# Reshaping a minibinder against a PepSY domain-containing protein

The target is a PepSY domain-containing protein from the Terrabacteria group.

Target sequence: MEAKLGIIPVQEALAKYSALYPKDQLTKLQIEHEGPFLKYEMVGNDGQERHIYEFNAATEEVLKERSRPMKPKQKEPSRLARRALNTTNLLPLSEITEIALKQVPVDNPYQWELDRKKERTVWKVEIADQRGGAFYEVKVDAQDGTVVEYKVK

Starting minibinder: QPINAMTEEEFVAKAKKLLKKTTDEEDKKIIKEFLEYQASEEYKKAKKNKKNKKGRIVIQVFFSSVYRLMLNQ

Predicted structure:
């Protein structure tokens, strides 16, 4: 999927984030259009500070790098644990996208977001008509490919 | 020039060139609708209003549809 989109692989984006923030747990990874190009938006924390890192998904040009102290409630171990993503053994994005496309009558996947849903790490795939008439969201377990939610937007 | 290095103005120019080359009627519609939307006041308002989630989705879909056609060149 990434090769078809002309962007770096998700595994390379994960490695890039981990190199910058080796103590962080990731809480979000998003692939979306910034006008003419695709970007990665990545969010994580080390239990003290929350980090946002955005870059052009093809050129790797840094678009945003931001650090903010976490509020006391956000630092609670149970809250940190509930937001943390499992980034191990991720299925290929092409397989996730294929599973998601089978659930909907439209064929333009325009956004992907890795996010937490209860005990699962899921890909949220947003899919539209190429002319923007209908919008769908499919949540697919990132490790086992289970479709866990379907939603008309 | 790679799509991912383009400015919006360069992307629009390439979309206009692609429209002239395109023979598929559905692809022509996609490009024409993008060009009309990108030139509209609706787009200008949606681009400036960060809280308009629906408007941002519409922008992404329009760009995504043309982006995919350019990759098939």
């Amino acid at each position: 999927m990434e090769a078809k989109l002309g962007i770096i692989p998700v595994q390379e984006a994960l490695a890039k984030y981990s190199a910058l923030y080796p103590k962080d747990q990731l809480t979000k990874l998003q692939i979306e259009h910034e006008g003419p190009f695709l970007k990665y938006e990545m969010v994580g924390n080390d239990g003290q500070e929350r980090h946002i890192y955005e870059f052009n998904a093809a050129t790797e040009e840094v678009l945003k790098e931001r650090s903010r102290p976490m509020k006391p409630k956000q630092k609670e171990p149970s809250r940190l644990a509930r937001r943390a993503l499992n980034t191990t053994n991720l299925l290929p994005l092409s397989e996730i996208t294929e599973i998601a496309l089978k659930q909907v009558p439209v064929d333009n996947p325009y956004q992907w977001e890795l996010d937490r849903k209860k005990e699962r790490t899921v890909w949220k795939v947003e899919i539209a008509d190429q002319r923007g008439g209908a919008f769908y969201e499919v949540k697919v377990d990132a490790q086992d490919g289970t479709v866990v939610e379907y939603k008309v937007k | 020039q790679p799509i991912n290095a383009m400015t919006e103005e360069e992307f629009v120019a390439k979309a206009k060139k692609l429209l002239k080359k395109t023979t598929d009627e559905e692809d022509k519609k996609i490009i024409k609708e993008f060009l009309e939307y990108q030139a509209s006041e609706e787009y200008k308002k949606a681009k400036k209003n960060k809280k308009n989630k629906k408007g941002r989705i519409v922008i992404q879909v329009f760009f995504s549809s043309v982006y995919r056609l350019m990759l098939n060149q």

All structures and binding effects described here come from computation, and none has been measured.

## The fourth helix and its neighbours

The first step changes binder lysine 29 to tyrosine, serine 64 to glutamine and serine 65 to arginine. Lys29 lies against the like-charged target Arg131. Both serines hydrogen-bond to target Asn108, with Ser64 resting on target His33 and Tyr110, and Ser65 on target Gln130. Predicted binding is much weaker than for the starting design, which remains the reference. The binder shifts and both serine bonds to Asn108 disappear, suggesting that the longer side chains do not fit together.

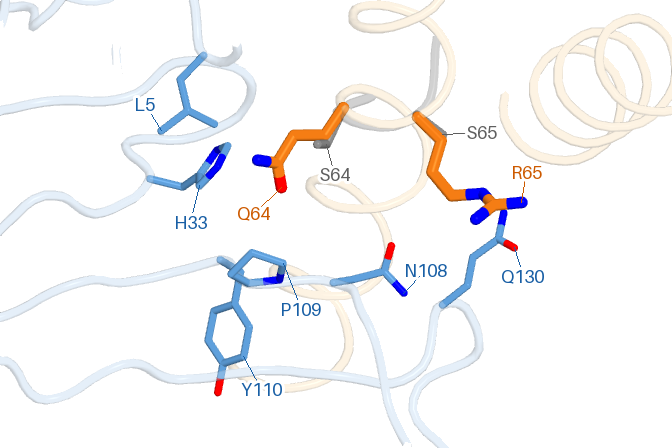
Serine 64 to glutamine and serine 65 to arginine near target His33, Asn108 and Gln130, with the old binder overlaid on the new pose (old side chains gray, new orange, target blue). Throughout, dashed lines are the polar contacts of just the one model drawn; the discussion ignores those that don't recur across predictions.

Next, binder valine 58 goes to phenylalanine, glutamine 60 to arginine and arginine 68 to lysine. The originals respectively graze target Phe135, rest on target His33 and hydrogen-bond to target Asn108. Predicted binding is essentially unchanged, and the reference stays. Phe58 packs against Phe135, Arg60 forms a salt bridge with target Glu32, and Lys68 keeps the Asn108 bond. Added contacts need not bring a net gain.

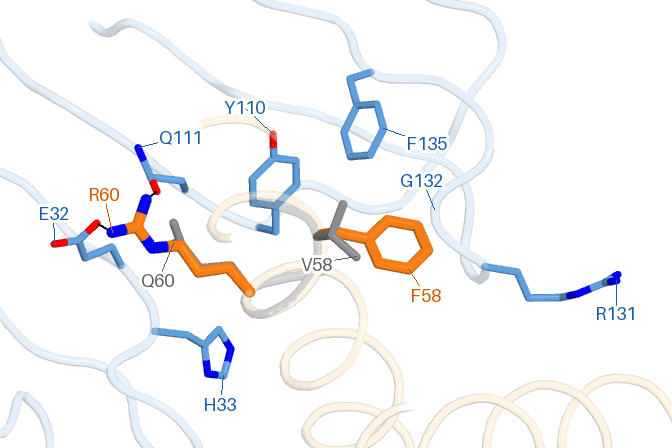
Glutamine 60 to arginine and valine 58 to phenylalanine, with target Glu32, His33 and Phe135.

Binder isoleucine 3 to threonine and glutamate 8 to lysine alter residues that only brush target Pro36. With them comes tyrosine 67 to asparagine, where the ring touches target His33 and Leu38 and the residue hydrogen-bonds to the target Leu5 backbone. The set is predicted to diminish binding. Asn67 keeps only the His33 contact, so lost reach is a plausible cause.

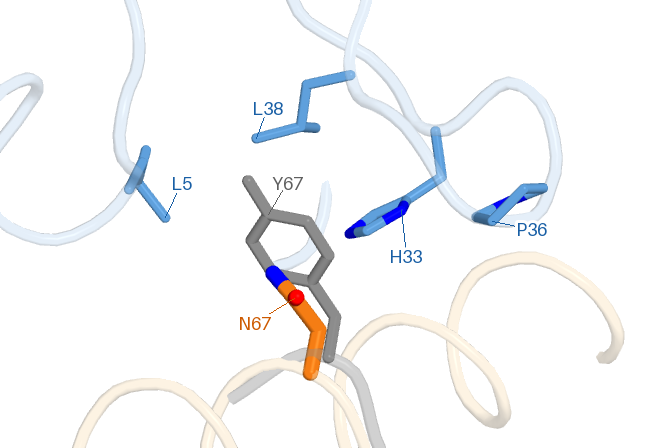
Tyrosine 67 to asparagine, with target Leu5, His33 and Leu38.

The following step takes binder asparagine 4 to glutamine, glutamate 26 to glutamine, serine 65 to threonine and leucine 71 to tryptophan. On the target, Asn4 bonds to the Gly6 backbone, Glu26 pairs with Arg131, Ser65 bonds to Asn108 and Gln130, and Leu71 touches Leu5. Predicted binding is weaker. Trp71 adds contacts along target residues 3 to 6, but these apparently fail to offset the loss of those polar links.

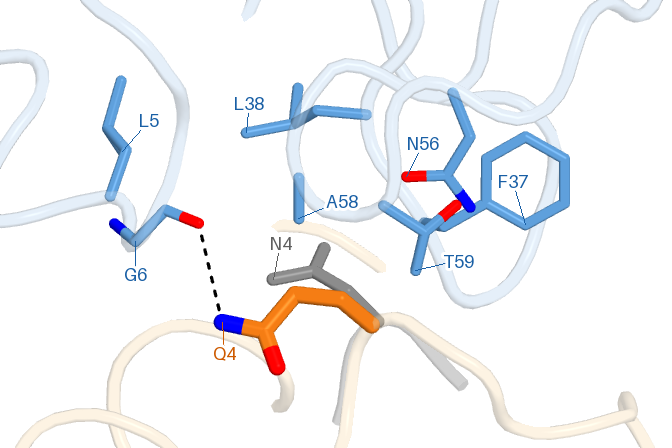
Asparagine 4 to glutamine, with target Gly6, Asn56 and Ala58.

Binder methionine 6 to isoleucine and glutamate 8 to methionine, both at the fringe of target Pro36, accompany serine 64 to threonine and arginine 68 to serine. Ser64 and Arg68 each hydrogen-bond to target Asn108. This time predicted binding is far weaker. Thr64 bonds to target His33 instead, and Ser68 scarcely reaches Asn108. A branched residue in a close fit and a shortened reach may both contribute.

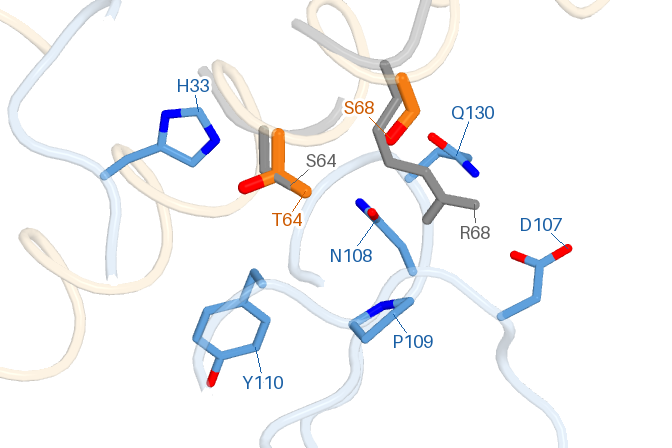
Serine 64 to threonine and arginine 68 to serine, with target His33, Asn108 and Pro109.

Binder glutamate 26 to glutamine now joins phenylalanine 63 to glutamine and tyrosine 67 to serine. Glu26 pairs with target Arg131, Phe63 covers target Gly35 and Pro36, and Tyr67 spans target Leu5, His33 and Leu38. Predicted binding is much weaker. The variant cannot be placed reliably, so its contacts are unknown, though removing both rings probably sacrifices much of the packing surface.

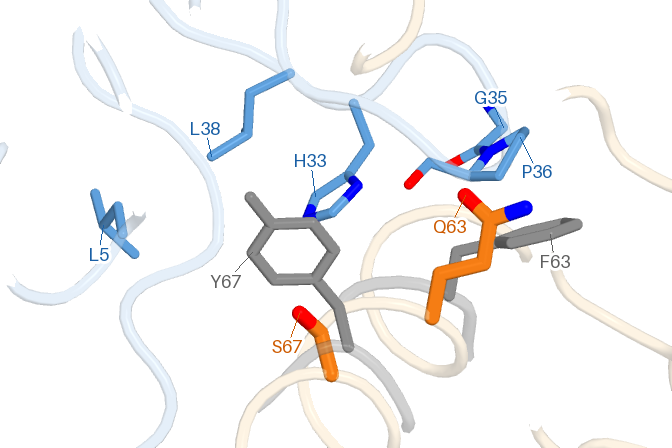
Tyrosine 67 to serine and phenylalanine 63 to glutamine, overlaid on the reference pose, with target Leu5, His33 and Pro36.

## The patch around target Phe135

Binder Val61 nestles against target Tyr110, Ala128 and Phe135. This step changes valine 61 to histidine, asparagine 4 to valine, glutamate 26 to tryptophan and arginine 56 to asparagine. The latter three contact target Gly6, contact target Arg131 and skim target Glu32, respectively. The combination is predicted to diminish binding sharply. His61 bonds to the target Asp129 backbone but leaves Tyr110, while the Gly6 bond and Arg131 salt bridge vanish. A polar ring may suit this largely nonpolar patch poorly.

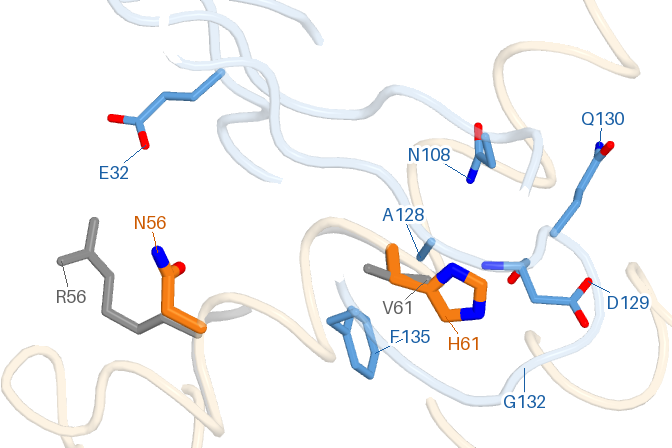
Valine 61 to histidine and arginine 56 to asparagine, with target Glu32, Ala128, Asp129 and Phe135.

At the same patch, binder valine 61 to arginine comes with asparagine 4 to valine, isoleucine 30 to glutamate and glutamate 33 to isoleucine. Ile30 rests on target Gln130, and Glu33 grazes target Arg131. Predicted binding is far weaker. Arg61 bonds to the target Gly132 backbone but also loses Tyr110. Position 61 seems to prefer a compact hydrophobic residue, although both steps also carry Val4.

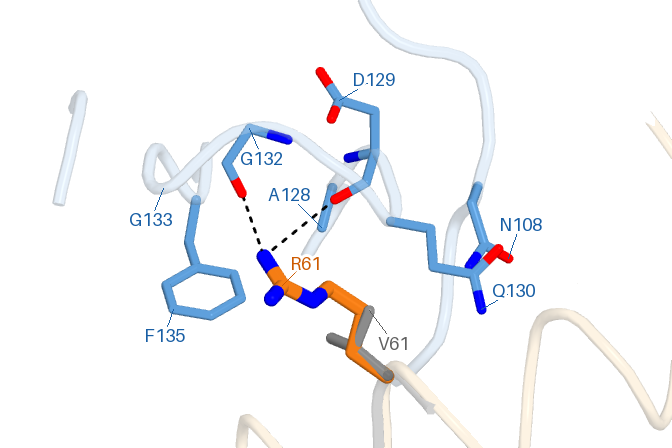
Valine 61 to arginine, with target Ala128, Gly132 and Phe135.

## The surface around target His33

The next replacements are binder asparagine 4 to glycine, isoleucine 30 to threonine and serine 64 to alanine. On the target, Asn4 contacts Gly6, Asn56 and Ala58, Ile30 touches Gln130, and Ser64 meets His33, Asn108 and Tyr110. Predicted binding is stronger, and this design becomes the reference. Gly4 keeps the backbone bond to Asn56, Ala64 still packs against His33 and Tyr110, and binder Glu33 gains a salt bridge to target Arg131. Smaller side chains may let the binder settle better, but no single replacement can be credited.

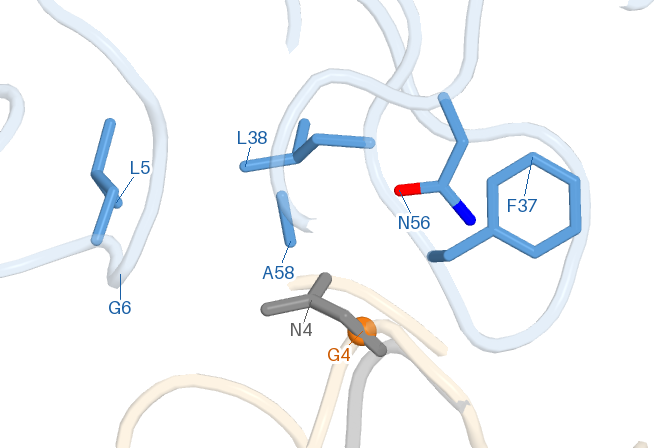
Asparagine 4 to glycine, with target Gly6, Asn56 and Ala58.

From this reference, binder alanine 5 goes to glutamine, lysine 29 to leucine and alanine 64 to leucine. Ala5 skims target Thr59, Lys29 lies by target Arg131, and Ala64 sits against target His33 and Tyr110. The step is predicted to diminish binding greatly. Leu64 keeps the same partners, but binder Gln60 loses the reference's bond to target Glu32. Extra bulk at position 64 may disturb the helix's seating.

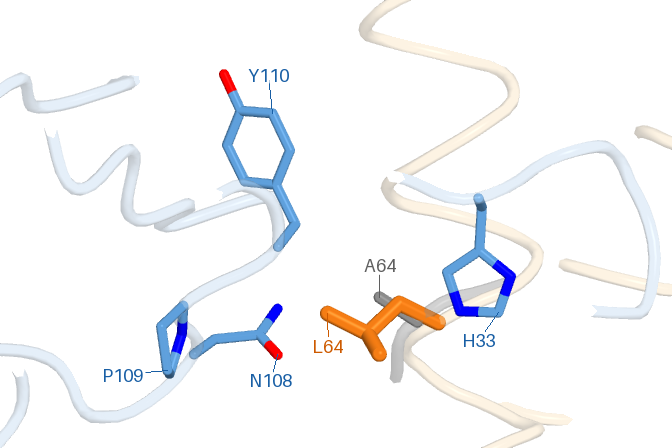
Alanine 64 to leucine, with target His33 and Tyr110.

Binder methionine 6 to glutamine, lysine 29 to aspartate, glutamine 60 to methionine and phenylalanine 63 to tyrosine follow. Met6 and Phe63 border target Pro36, Lys29 faces target Arg131, and Gln60 hydrogen-bonds to target Glu32 and the His33 backbone. Predicted binding is weaker. Asp29 pairs with Arg131 as binder Glu26 loses that pairing, and Tyr63 preserves the ring's packing. Met60 cannot make glutamine's side-chain bonds, a likely cost.

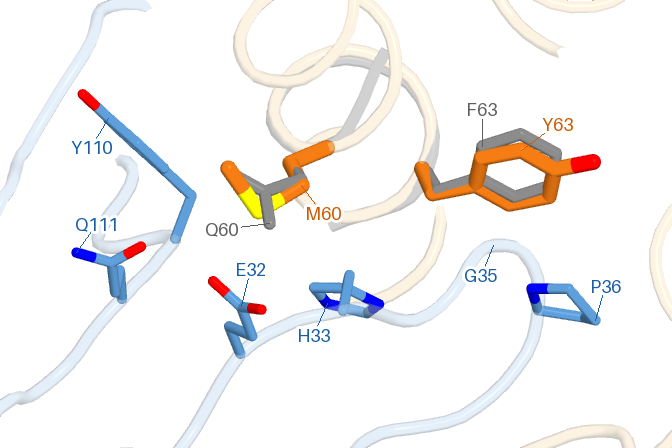
Glutamine 60 to methionine and phenylalanine 63 to tyrosine, with target Glu32, His33 and Pro36.

Another step changes binder threonine 30 to leucine, glutamine 60 to phenylalanine and asparagine 72 to glutamine. Thr30 brushes target Gln130, Gln60 bonds to target Glu32 and His33, and Asn72 has no lasting partner. Much weaker binding is predicted. Leu30 packs against Gln130, while Phe60 touches only Glu32. Setting a nonpolar ring against a carboxylate, in place of hydrogen bonds, is probably unfavourable.

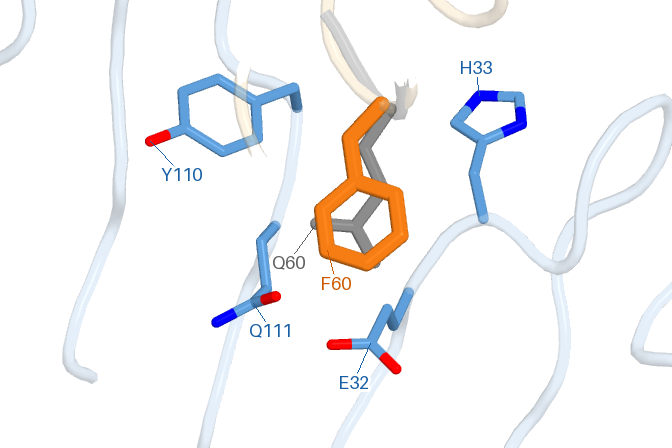
Glutamine 60 to phenylalanine, with target Glu32 and His33.

## The edges near target Arg131 and Leu5

Binder Glu26 and Glu33 both pair with target Arg131, and Ser65 bonds to the target Gln130 backbone. The replacements are glutamate 26 to glutamine, glutamate 33 to lysine and serine 65 to leucine. Predicted binding holds about level, and the reference is kept. Both salt bridges go, while Leu65 packs against target Asn108 and Gln130. Either the bridges contribute little or the new packing compensates.

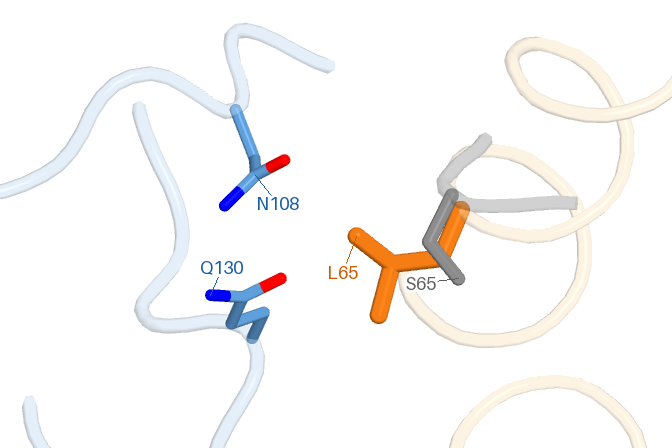
Serine 65 to leucine, with target Asn108 and Gln130.

Next come binder threonine 30 to asparagine, alanine 64 to glycine and leucine 71 to arginine. The originals respectively graze target Gln130 and Arg131, meet target His33 and Tyr110, and touch target Leu5. These replacements are predicted to diminish binding. Asn30 and Arg71 add hydrogen bonds, but Gly64 loses alanine's packing. Glycine also tends to destabilize helices, which may add to the cost.

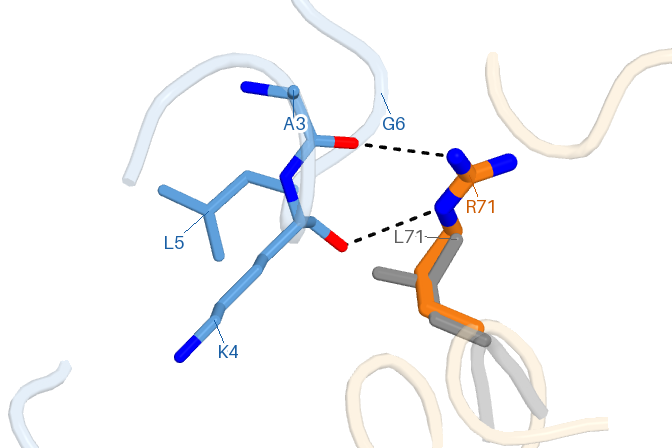
Leucine 71 to arginine, with target Ala3, Lys4 and Leu5.

Binder isoleucine 3 to valine, phenylalanine 62 to tyrosine, methionine 70 to leucine and leucine 71 to alanine are tried together. Ile3 skims target Pro36, Phe62 rests on target Arg131, Met70 has no stable contact, and Leu71 touches target Leu5. The set is predicted to boost binding and becomes the reference. Tyr62 stays on Arg131, Ala71 largely withdraws from Leu5, and binder Tyr67 gains target Pro36. A subtle reseating is possible, but the contacts do not clearly explain the gain.

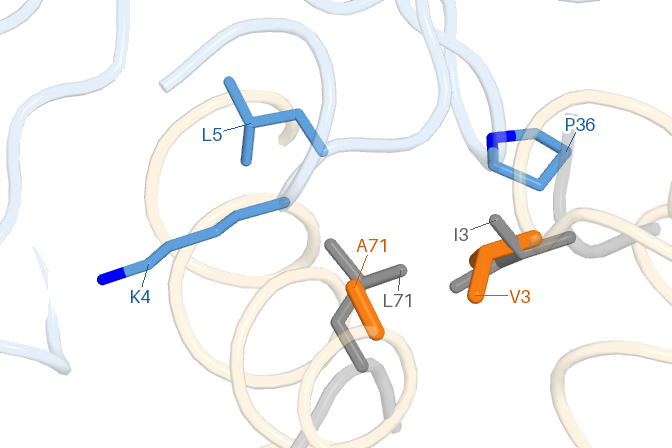
Leucine 71 to alanine and isoleucine 3 to valine, with target Lys4, Leu5 and Pro36.

## The helix face toward target Tyr110

This step takes binder alanine 64 to threonine, tyrosine 67 to glutamate and arginine 68 to tryptophan. On the target, Ala64 meets His33 and Tyr110, Tyr67 spans Leu5, His33, Pro36 and Leu38, and Arg68 bonds to Asn108 and Pro109. Predicted binding is far weaker. Trp68 keeps those bonds and spreads onto target Met1, Lys4, Leu5 and Trp112, but Glu67 makes only a bond to His33. Losing the tyrosine ring and crowding position 64 probably outweigh the added surface.

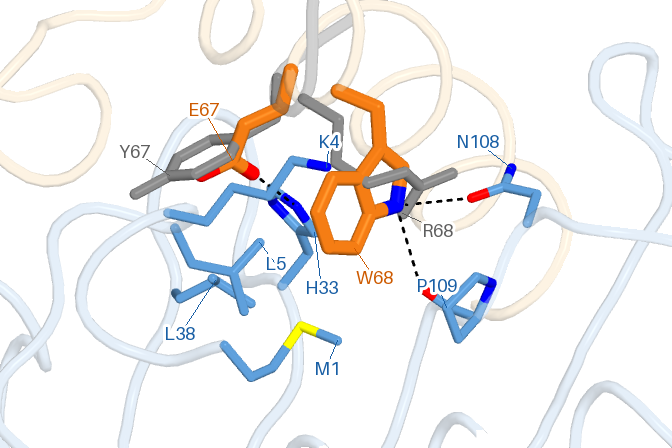
Arginine 68 to tryptophan and tyrosine 67 to glutamate, with target Leu5, His33, Asn108 and Pro109.

Binder isoleucine 57 then goes to threonine, glutamine 60 to asparagine and tyrosine 62 to phenylalanine. Ile57 lies on target Tyr110 and Phe135, Gln60 bonds to target Glu32 and His33, and Tyr62 touches target Arg131. Predicted binding is about the same, so the reference stands. Thr57 and Phe62 keep their partners, and Asn60 bonds to the backbones of target His33 and Gly35. Preserved packing and hydrogen bonding may explain the tolerance.

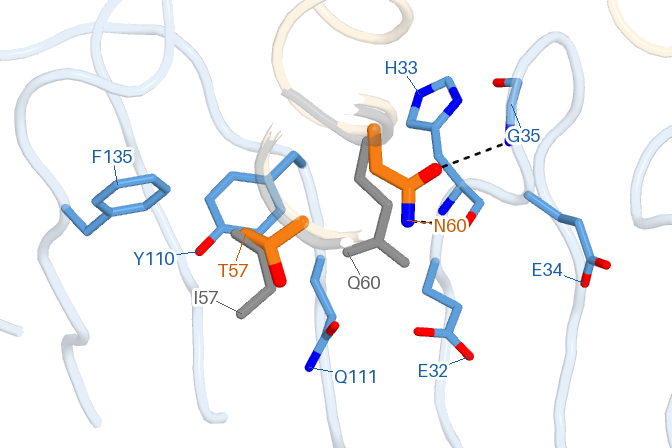
Glutamine 60 to asparagine and isoleucine 57 to threonine, with target His33, Gly35, Tyr110 and Phe135.

## What the target asks of a binder

The best design carries Val3, Gly4, Thr30, Tyr62, Ala64, Leu70 and Ala71. Its interface is confidently modelled, and its predicted binding is much stronger than that of the starting design.

Final sequence: QPVGAMTEEEFVAKAKKLLKKTTDEEDKKTIKEFLEYQASEEYKKAKKNKKNKKGRIVIQVYFASVYRLLANQ

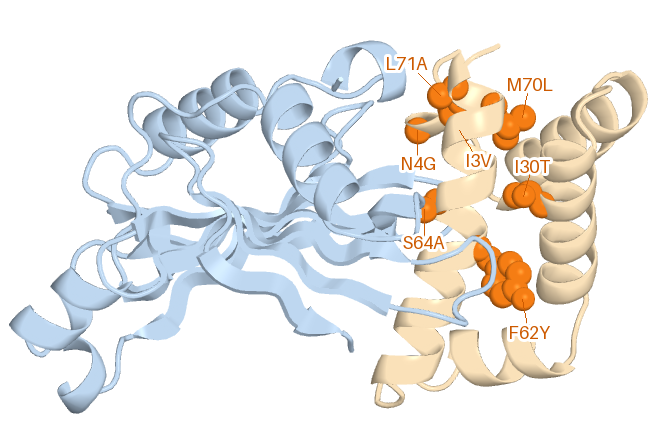
The final complex, with the target pale blue, the binder pale orange and side chains that differ from the start as orange spheres.

Because replacements always come in groups, each preference is an inference. The binder's fourth helix carries most of the interface. The predictions favor compact hydrophobic Val61, alongside isoleucine or threonine at 57, against target Tyr110 and Phe135. They favor alanine at binder position 64 against target His33, and aromatic rings at 63 and 67 over target Pro36 and, for Tyr67, Leu5 and Leu38. Binder position 60 suits a hydrogen-bond donor facing target Glu32 and His33, and position 68 a long arginine or lysine reaching target Asn108. Small residues serve well at binder positions 4 and 71.

The predictions argue against glycine or anything larger than serine at binder position 64, large polar residues at 61, nonpolar residues at 60 and loss of the ring at 67. Extra contacts at the edges do not appear to make up for disturbing this central fit.